Scientist: The target is a bacterial phage protein: MNRRLLLYKKFIDGLIKYRESIEVKWVRSNRYPDTKENKKINILLNSLTYEQKEIIAEMLQKARIDGIHDTLAYMDEMSDLKSFTLSQYGKIYPMNIFESMHFDFICRYEGDSWPDE
The starting nanobody, numbered sequentially along its chain, is: QVQLVESGGGVVQAGGSLRLSCAASGSISSINMVAWYRQAPGNVRRLVAAIFNRSGRTNYEDSVRGRFTISRDNAENTVSLQMNSLKPEDTAIYYCNVKNTGFRLSEYWNSWGQGTQVTVSS

Here is the predicted structure of the unmutated complex.
Amino acid sequence: MNRRLLLYKKFIDGLIKYRESIEVKWVRSNRYPDTKENKKINILLNSLTYEQKEIIAEMLQKARIDGIHDTLAYMDEMSDLKSFTLSQYGKIYPMNIFESMHFDFICRYEGDSWPDE
Amino acid sequence: QVQLVESGGGVVQAGGSLRLSCAASGSISSINMVAWYRQAPGNVRRLVAAIFNRSGRTNYEDSVRGRFTISRDNAENTVSLQMNSLKPEDTAIYYCNVKNTGFRLSEYWNSWGQGTQVTVSS
């Protein structure tokens, strides 16, 4: 088994665990933590309908996934320019063995299996 | 984005073969992934086979590995699925799919065909 490839797959799949934004849960429960910084947010949420809060929750969830994807895309560009590598335990990730980190992440987020080796 | 049109579905006896074809309205030569999915009644749509553009690697669902072959023809802008040794459990609506992306997730797009029915009788 290729240890570099196993570590790479675990890295991408580990990012899937971060797919959910805590703020999505707070919007749906109508409850950001009760701090001065969140007072205006909670006042707004209390004024919104269930449907409006669901729209905001979906926007927040999309922004979360956009952030992860775009970060990986930046790293992919730097790797394509030969100026960047990622490694774990001294093993360099085979970042181009499938398609790209940002595309592989989206495929995994959407539920697709890993490609054949 | 491209538009996709599937053909080749139908009714076939167990042990038979079918070849599905998917015509794209434009070039598929640089598209990140071309694929076939299927959806059986009461189930979610699942990946059957895919080709990844950069690596050329394929992905097959375990239940079809060795029986199905995905291929692409960049000159004709088509994606095909050769299905051999068909079983009743292969009965499903089969969908052609292409996925592409750029630097931003806003540049990601995902196109689906209308689906074509494959029915394998025992």
């Amino acid at each position: 088994m290729n240890r570099r490839l196993l570590l790479y797959k675990k890295f991408i799949d580990g990012l899937i665990k971060y797919r959910e934004s805590i703020e999505v849960k707070w919007v749906r429960s109508n409850r950001y933590p009760d701090t001065k910084e969140n007072k205006k947010i909670n006042i707004l949420l209390n004024s919104l309908t269930y449907e409006q809060k669901e729209i905001i929750a979906e926007m927040l969830q999309k922004a979360r996934i956009d952030g992860i994807h775009d970060t990986l895309a930046y790293m992919d560009e730097m790797s394509d320019l030969k100026s960047f590598t990622l490694s774990q335990y001294g093993k360099i990730y085979p970042m181009n063995i499938f398609e790209s980190m940002h595309f592989d992440f989206i495929c995994r987020y959407e539920g697709d299996s890993w490609p054949d080796e | 984005q491209v538009q996709l049109v599937e053909s080749g579905g139908g009714v076939v006896q167990a042990g038979g073969s079918l070849r599905l074809s998917c015509a794209a309205s434009g070039s598929i030569s640089s598209i990140n992934m071309v694929a076939w999915y299927r959806q059986a009644p009461g189930n979610v749509r699942r990946l059957v086979a895919a080709i990844f553009n950069r690596s050329g690697r394929t992905n097959y669902e375990d239940s079809v590995r060795g029986r199905f072959t995905i291929s692409r023809d960049n000159a004709e802008n088509t994606v095909s699925l050769q299905m051999n040794s068909l079983k009743p459990e292969d009965t499903a609506i089969y969908y052609c799919n292409v996925k592409n992306t750029g630097f931003r997730l806003s540049e990601y797009w995902n196109s689906w065909g209308q689906g074509t029915q494959v029915t394998v009788s025992s």
All structures and binding changes here are computed, and none is confirmed by measurement.

Does mutating the binder's Asn59 to Lys, in CDR2, improve binding?

Colleague: No, predicted binding stays about the same. Lysine forms a salt bridge with the target's Asp116 but gives up asparagine's hydrogen bonds to Ser113 and Trp114, perhaps an even trade. The starting design remains the incumbent.

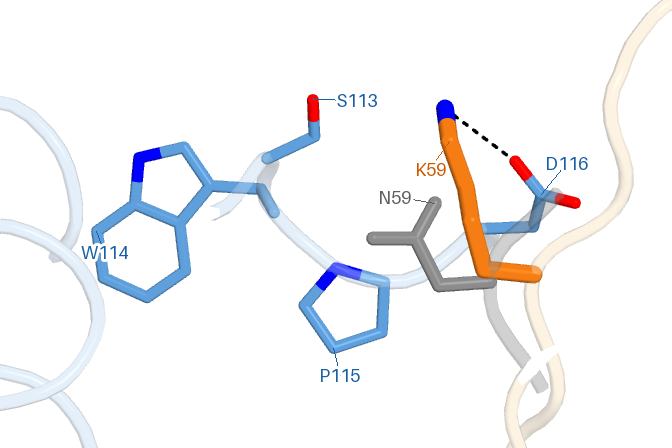
Asn59 to Lys near target Ser113, Trp114 and Asp116, with the old side chain gray, the new one orange and target residues blue. Only one of the repeated predictions is pictured each time, with dashes for its possible hydrogen bonds; the text follows the consensus of the predictions, so the two can differ.

Scientist: True or false: with Leu105 to Tyr, in CDR3, the binder no longer binds as well.

Colleague: False; it is predicted to bind better and becomes the incumbent. Both residues rest against the target's Ile65, Asp66, His69 and Ile106, with backbone hydrogen bonds to His69 and Asp70. Unchanged partners don't explain the gain, though the ring may cover this helical surface more fully.

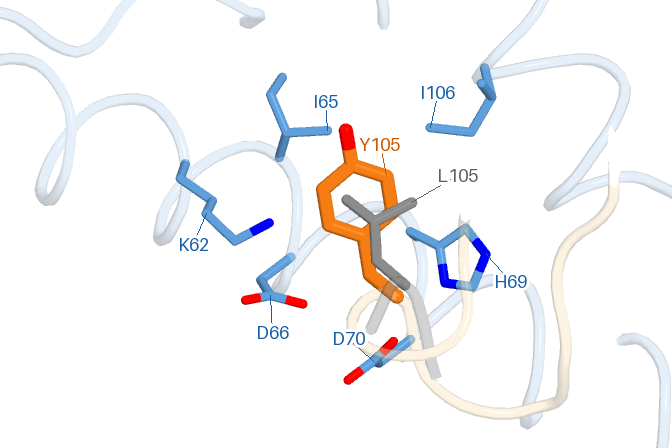
Leu105 to Tyr beside target Ile65, His69 and Ile106.

Scientist: Good or bad for binding: Tyr105 to Gly?

Colleague: Very bad, by prediction. No reliable bound arrangement emerges, so I can't describe new contacts. Glycine removes the ring lying against the target's helices and probably loosens the loop. Tyrosine stays.

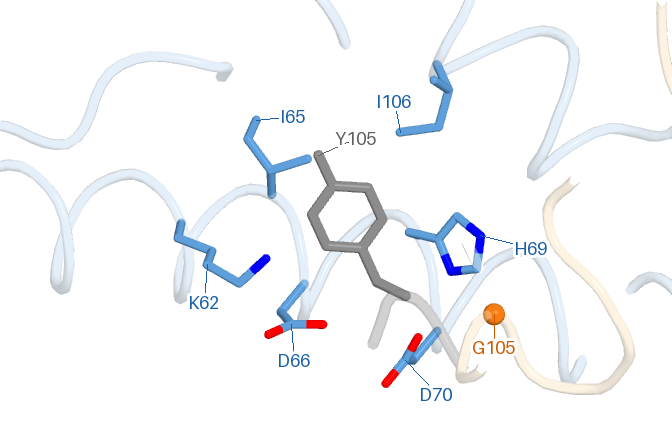
Tyr105 to Gly, overlaid on the earlier pose, near target Ile65, His69 and Ile106.

Scientist: Claim: the Asn59 to Tyr candidate binds better than the incumbent. Agree or disagree?

Colleague: Agree, it binds better in the model and takes over. In the incumbent, asparagine only touches the target's Pro115; tyrosine lies against Ser113 and hydrogen-bonds to it. Nearby, the binder's Arg54 and Ser55 gain hydrogen bonds to target Glu99, while Asn32 loses that partner and Arg54 loses its salt bridge to Asp80. The benefit may involve this wider rearrangement.

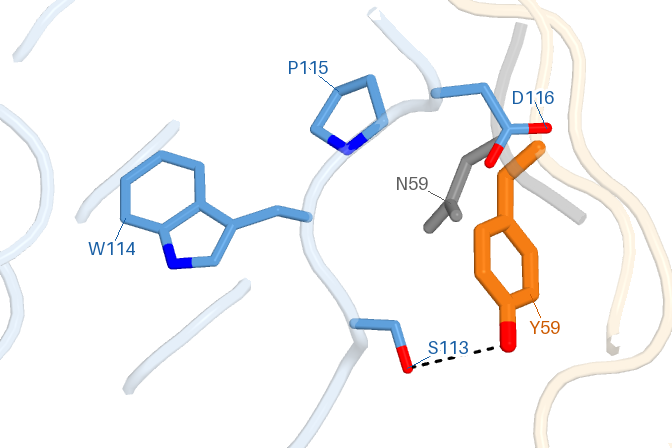
Asn59 to Tyr beside target Ser113 and Pro115.

Scientist: How does Tyr105 to Pro alter the interaction?

Colleague: The predicted interaction is greatly diminished. Proline touches only the target's Asp66 and Asp70, abandoning Lys62, Ile65, His69 and Ile106. It has no backbone NH to donate, and the hydrogen bonds to His69 and Asp70 disappear, as does the salt bridge from the binder's Arg104 to Asp70. We keep tyrosine.

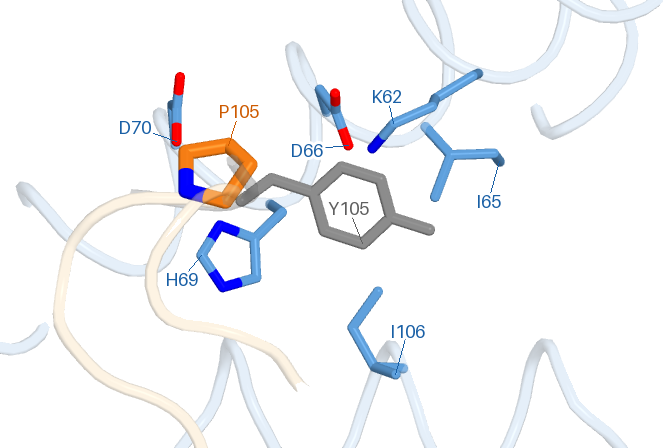
Tyr105 to Pro near target Asp66, His69 and Asp70.

Scientist: Do Arg57 to Tyr in CDR2 and Phe103 to His in CDR3 together improve binding?

Colleague: No, predicted binding is far worse, and the model can't place the binder convincingly. In the incumbent, Arg57 hydrogen-bonds to the target backbone at Ile97 and Asp116, while the binder's Phe103 sits against Ala73, Tyr74 and Glu77. Losing arginine's reach or phenylalanine's nonpolar face could hurt, but the pair doesn't reveal which. Neither mutation is kept.

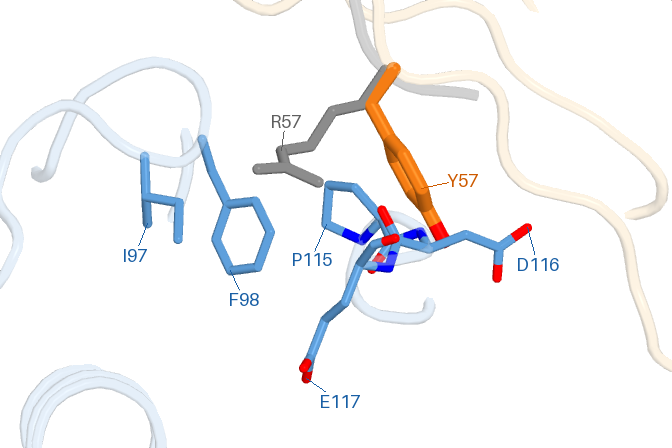
Arg57 to Tyr, overlaid on the earlier pose, near target Ile97, Phe98 and Asp116.

Scientist: True or false: with Phe52 to Tyr in CDR2 and Thr101 to Glu in CDR3, binding falls below the incumbent's.

Colleague: False; computed binding improves, and both carry forward. Tyr52 keeps phenylalanine's contacts with the target's Glu99 and Pro115. Glu101 retains threonine's hydrogen bond to His69 and contact with target Phe103, and adds a hydrogen bond to His102. Histidines can donate to a carboxylate, but this candidate can't assign credit to either mutation.

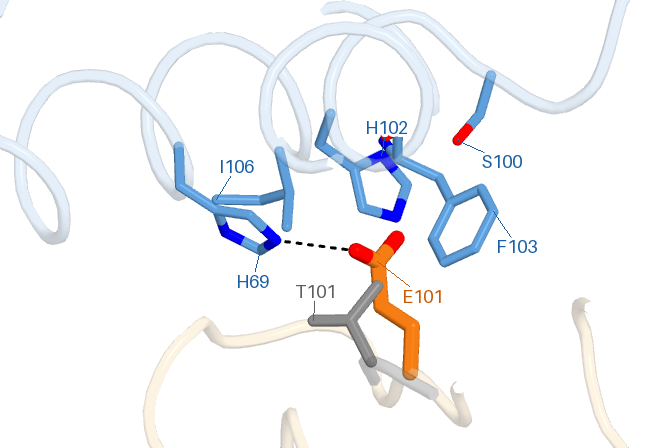
Thr101 to Glu beside target His69, His102 and Phe103.

Scientist: Good or bad: Val34 to Leu in CDR1, plus Ser55 to Lys in CDR2?

Colleague: Neither, the prediction says, so the incumbent stands. Position 34 makes no consistent target contact either way. Lys55 keeps serine's contact with the target's Phe98 and backbone hydrogen bond to Glu99, trading the side-chain bond to Glu99 for a touch on Asn96.

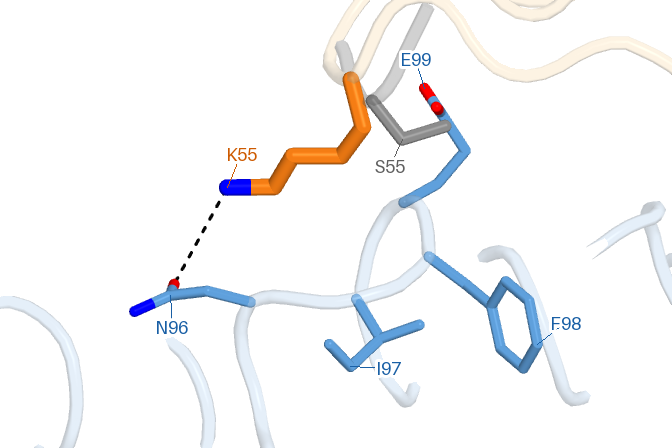
Ser55 to Lys near target Asn96, Phe98 and Glu99.

Scientist: Claim: the binder's Asn110 to Lys, in CDR3, beats the incumbent. Agree?

Colleague: Disagree; predicted binding is about equal, so asparagine stays. It only grazes the target's Glu110, whereas lysine forms a salt bridge. The attraction may merely repay the cost of stripping water from both charges.

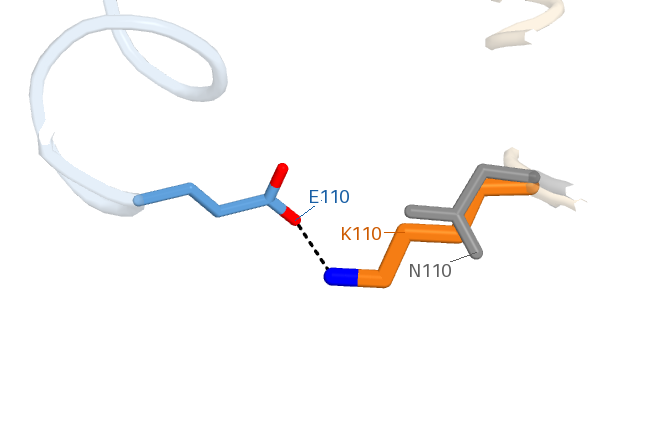
Binder Asn110 to Lys beside target Glu110.

Scientist: What do Tyr52 to Phe and Tyr105 to Pro together do to the interaction?

Colleague: They sharply weaken it in the model, and both are dropped. Phe52 keeps the target's Glu99 and Pro115 and adds Phe103, but Pro105 touches only Asp70 and lacks tyrosine's backbone hydrogen bonds. Proline is the likely cause, given its earlier effect alone.

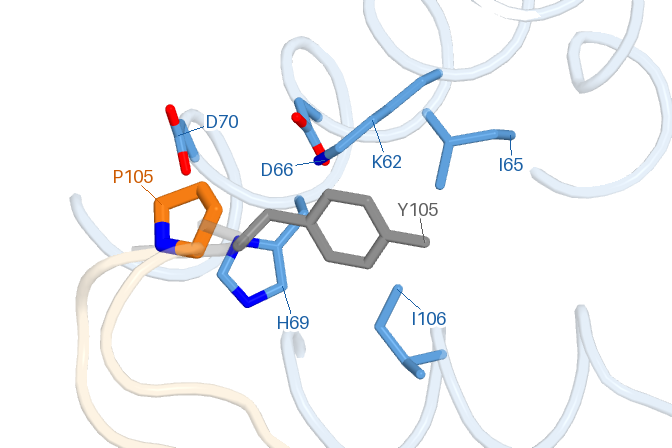
Tyr105 to Pro near target Ile65, His69 and Asp70.

Scientist: Does Ser55 to Lys by itself improve binding?

Colleague: No, computed binding is about level, and serine stays. Lysine again reaches the target's Asn96 and forfeits the side-chain hydrogen bond to Glu99. That bond looks dispensable, at least with the backbone one intact.

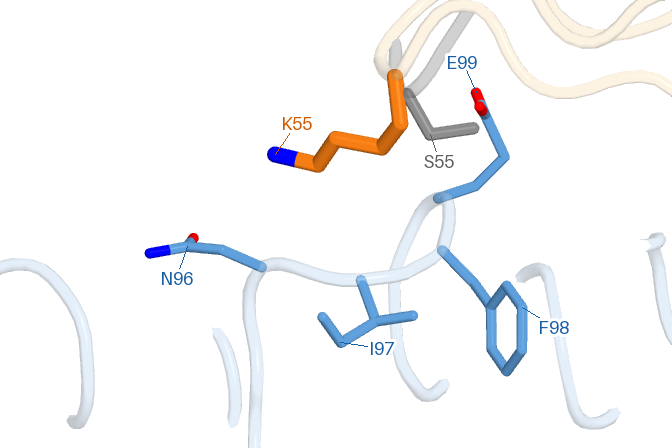
Ser55 to Lys beside target Asn96 and Glu99.

Scientist: True or false: Arg54 to Ile, in CDR2, weakens binding.

Colleague: False; it is expected to bind about as well, leaving the incumbent in place. Isoleucine can't make arginine's hydrogen bond to the backbone of target Glu99, but it still rests against that residue and bonds to it through its own backbone.

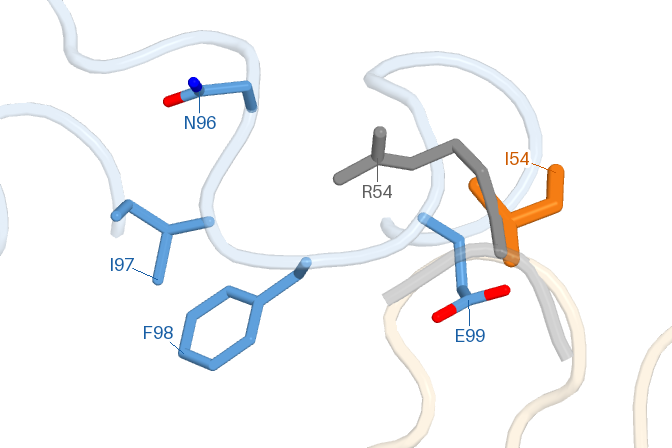
Arg54 to Ile beside target Glu99.

Scientist: Good or bad: Tyr105 to Trp?

Colleague: Bad, by prediction, though less so than glycine or proline. Tryptophan keeps the backbone hydrogen bonds and most of the packing, even adding a hydrogen bond to the target's Asp66, but loses Lys62. The binder's Arg104 and Tyr108 also stop packing against Asp70 and Glu110, respectively. The bulkier ring may fit less comfortably, so tyrosine remains.

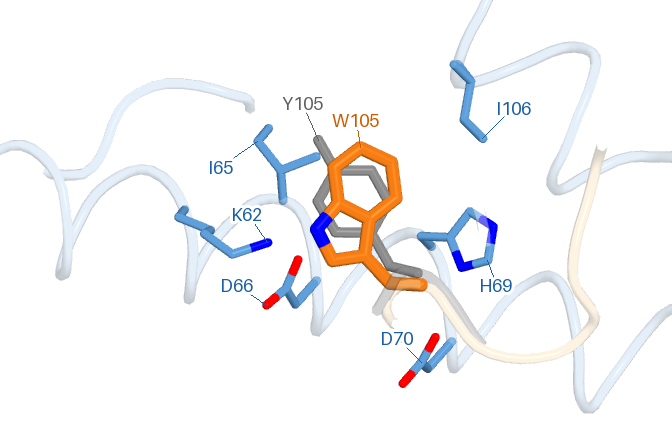
Tyr105 to Trp near target Lys62, Asp66 and His69.

Scientist: Claim: Thr58 to Tyr, in CDR2, gives a better binder. Agree?

Colleague: Disagree; the model puts them about equal, and threonine stays. Either residue meets the target's Asp116 through a backbone-to-backbone hydrogen bond, and the ring finds no partner of its own.

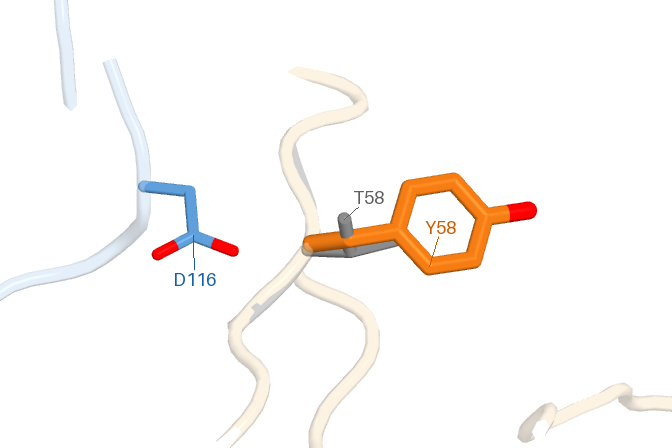
Thr58 to Tyr beside target Asp116.

Scientist: How does Arg54 to Asn alter the interaction?

Colleague: It leaves the predicted interaction essentially unaltered, so it isn't adopted. Asparagine reproduces arginine's hydrogen bonds and packing with the target's Glu99, suggesting the positive charge isn't needed.

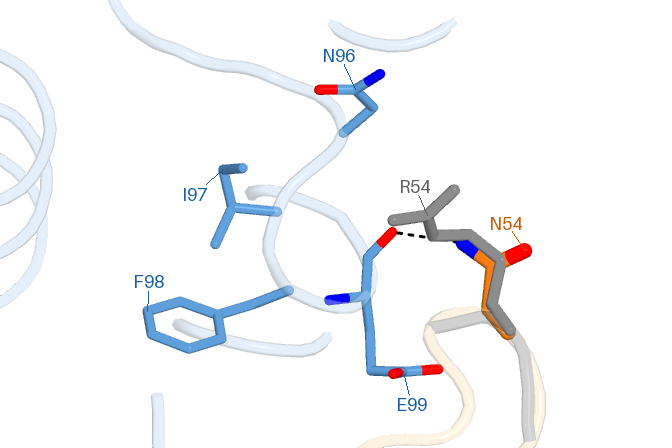
Arg54 to Asn near target Glu99.

Scientist: Does Arg54 to Leu improve binding?

Colleague: No, predicted binding hardly moves, and arginine stays. Like isoleucine, leucine loses the side-chain hydrogen bond but keeps its backbone bond and packing with target Glu99. Those shared contacts seem sufficient.

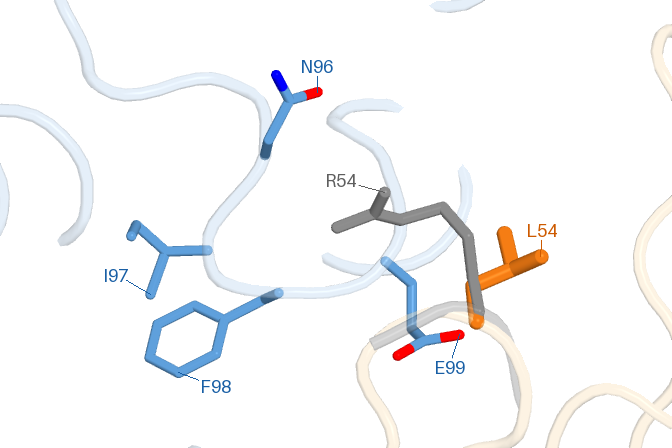
Arg54 to Leu beside target Glu99.

Scientist: True or false: with Glu101 to Gly, the binder no longer matches the incumbent.

Colleague: False; it binds about as well in the model, and the incumbent holds. Glycine loses the hydrogen bonds to the target's His69 and His102 and only brushes its Phe103. The binder's neighboring Gly102 gains a backbone hydrogen bond to His102, which may compensate. So glutamate's bonds look nonessential, and we still can't credit them for the earlier paired gain.

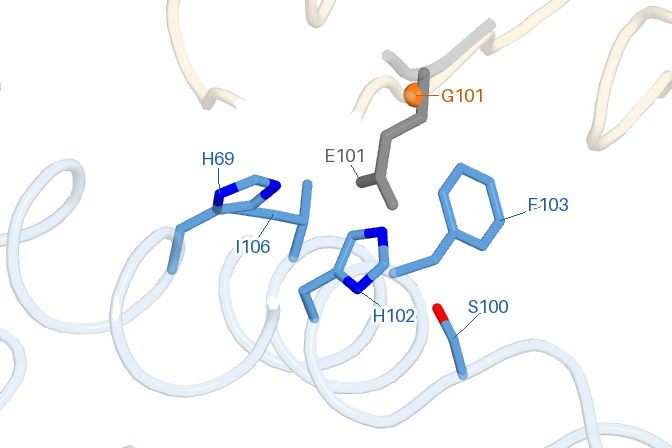
Glu101 to Gly near target His69, His102 and Phe103.

Scientist: Which design is best overall?

Colleague: The one carrying Phe52 to Tyr, Asn59 to Tyr, Thr101 to Glu and Leu105 to Tyr, predicted to bind far better than the start: QVQLVESGGGVVQAGGSLRLSCAASGSISSINMVAWYRQAPGNVRRLVAAIYNRSGRTYYEDSVRGRFTISRDNAENTVSLQMNSLKPEDTAIYYCNVKNEGFRYSEYWNSWGQGTQVTVSS

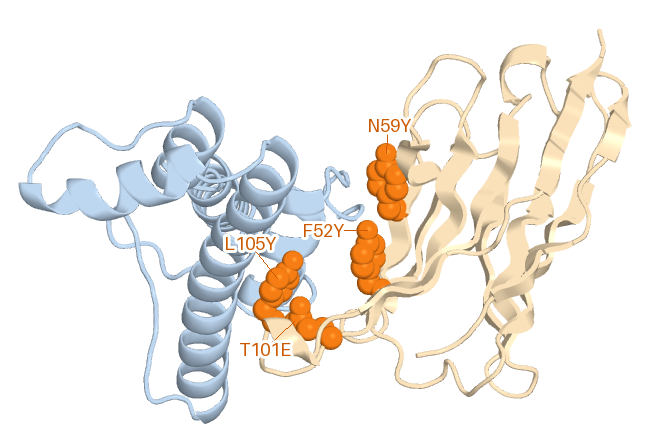
The final complex, with the target pale blue, the binder pale orange and side chains differing from the start as orange spheres.

Scientist: What does this target want from a binder?

Colleague: The predictions favor tyrosine at binder position 105, covering the target's Lys62, Ile65, Asp66, His69 and Ile106, with its backbone free to hydrogen-bond to His69 and Asp70. They also favor tyrosine at 59, against the target's Ser113 and Pro115. Tyr52 and Glu101 help as a pair, though glycine serves about as well at 101.

The binder's Arg57, along the target's Ile97 and Phe98, and its Phe103, against Ala73 and Glu77, are worth preserving, since replacing them together is predicted to be very costly. Binder positions 54, 55 and 58 tolerate the side chains tried, apparently relying on backbone bonds to the target's Glu99 and Asp116.

Avoid glycine and proline at 105 above all, and tryptophan too. And don't count on extra salt bridges: lysine at binder position 59 or 110 makes one without any clear predicted gain.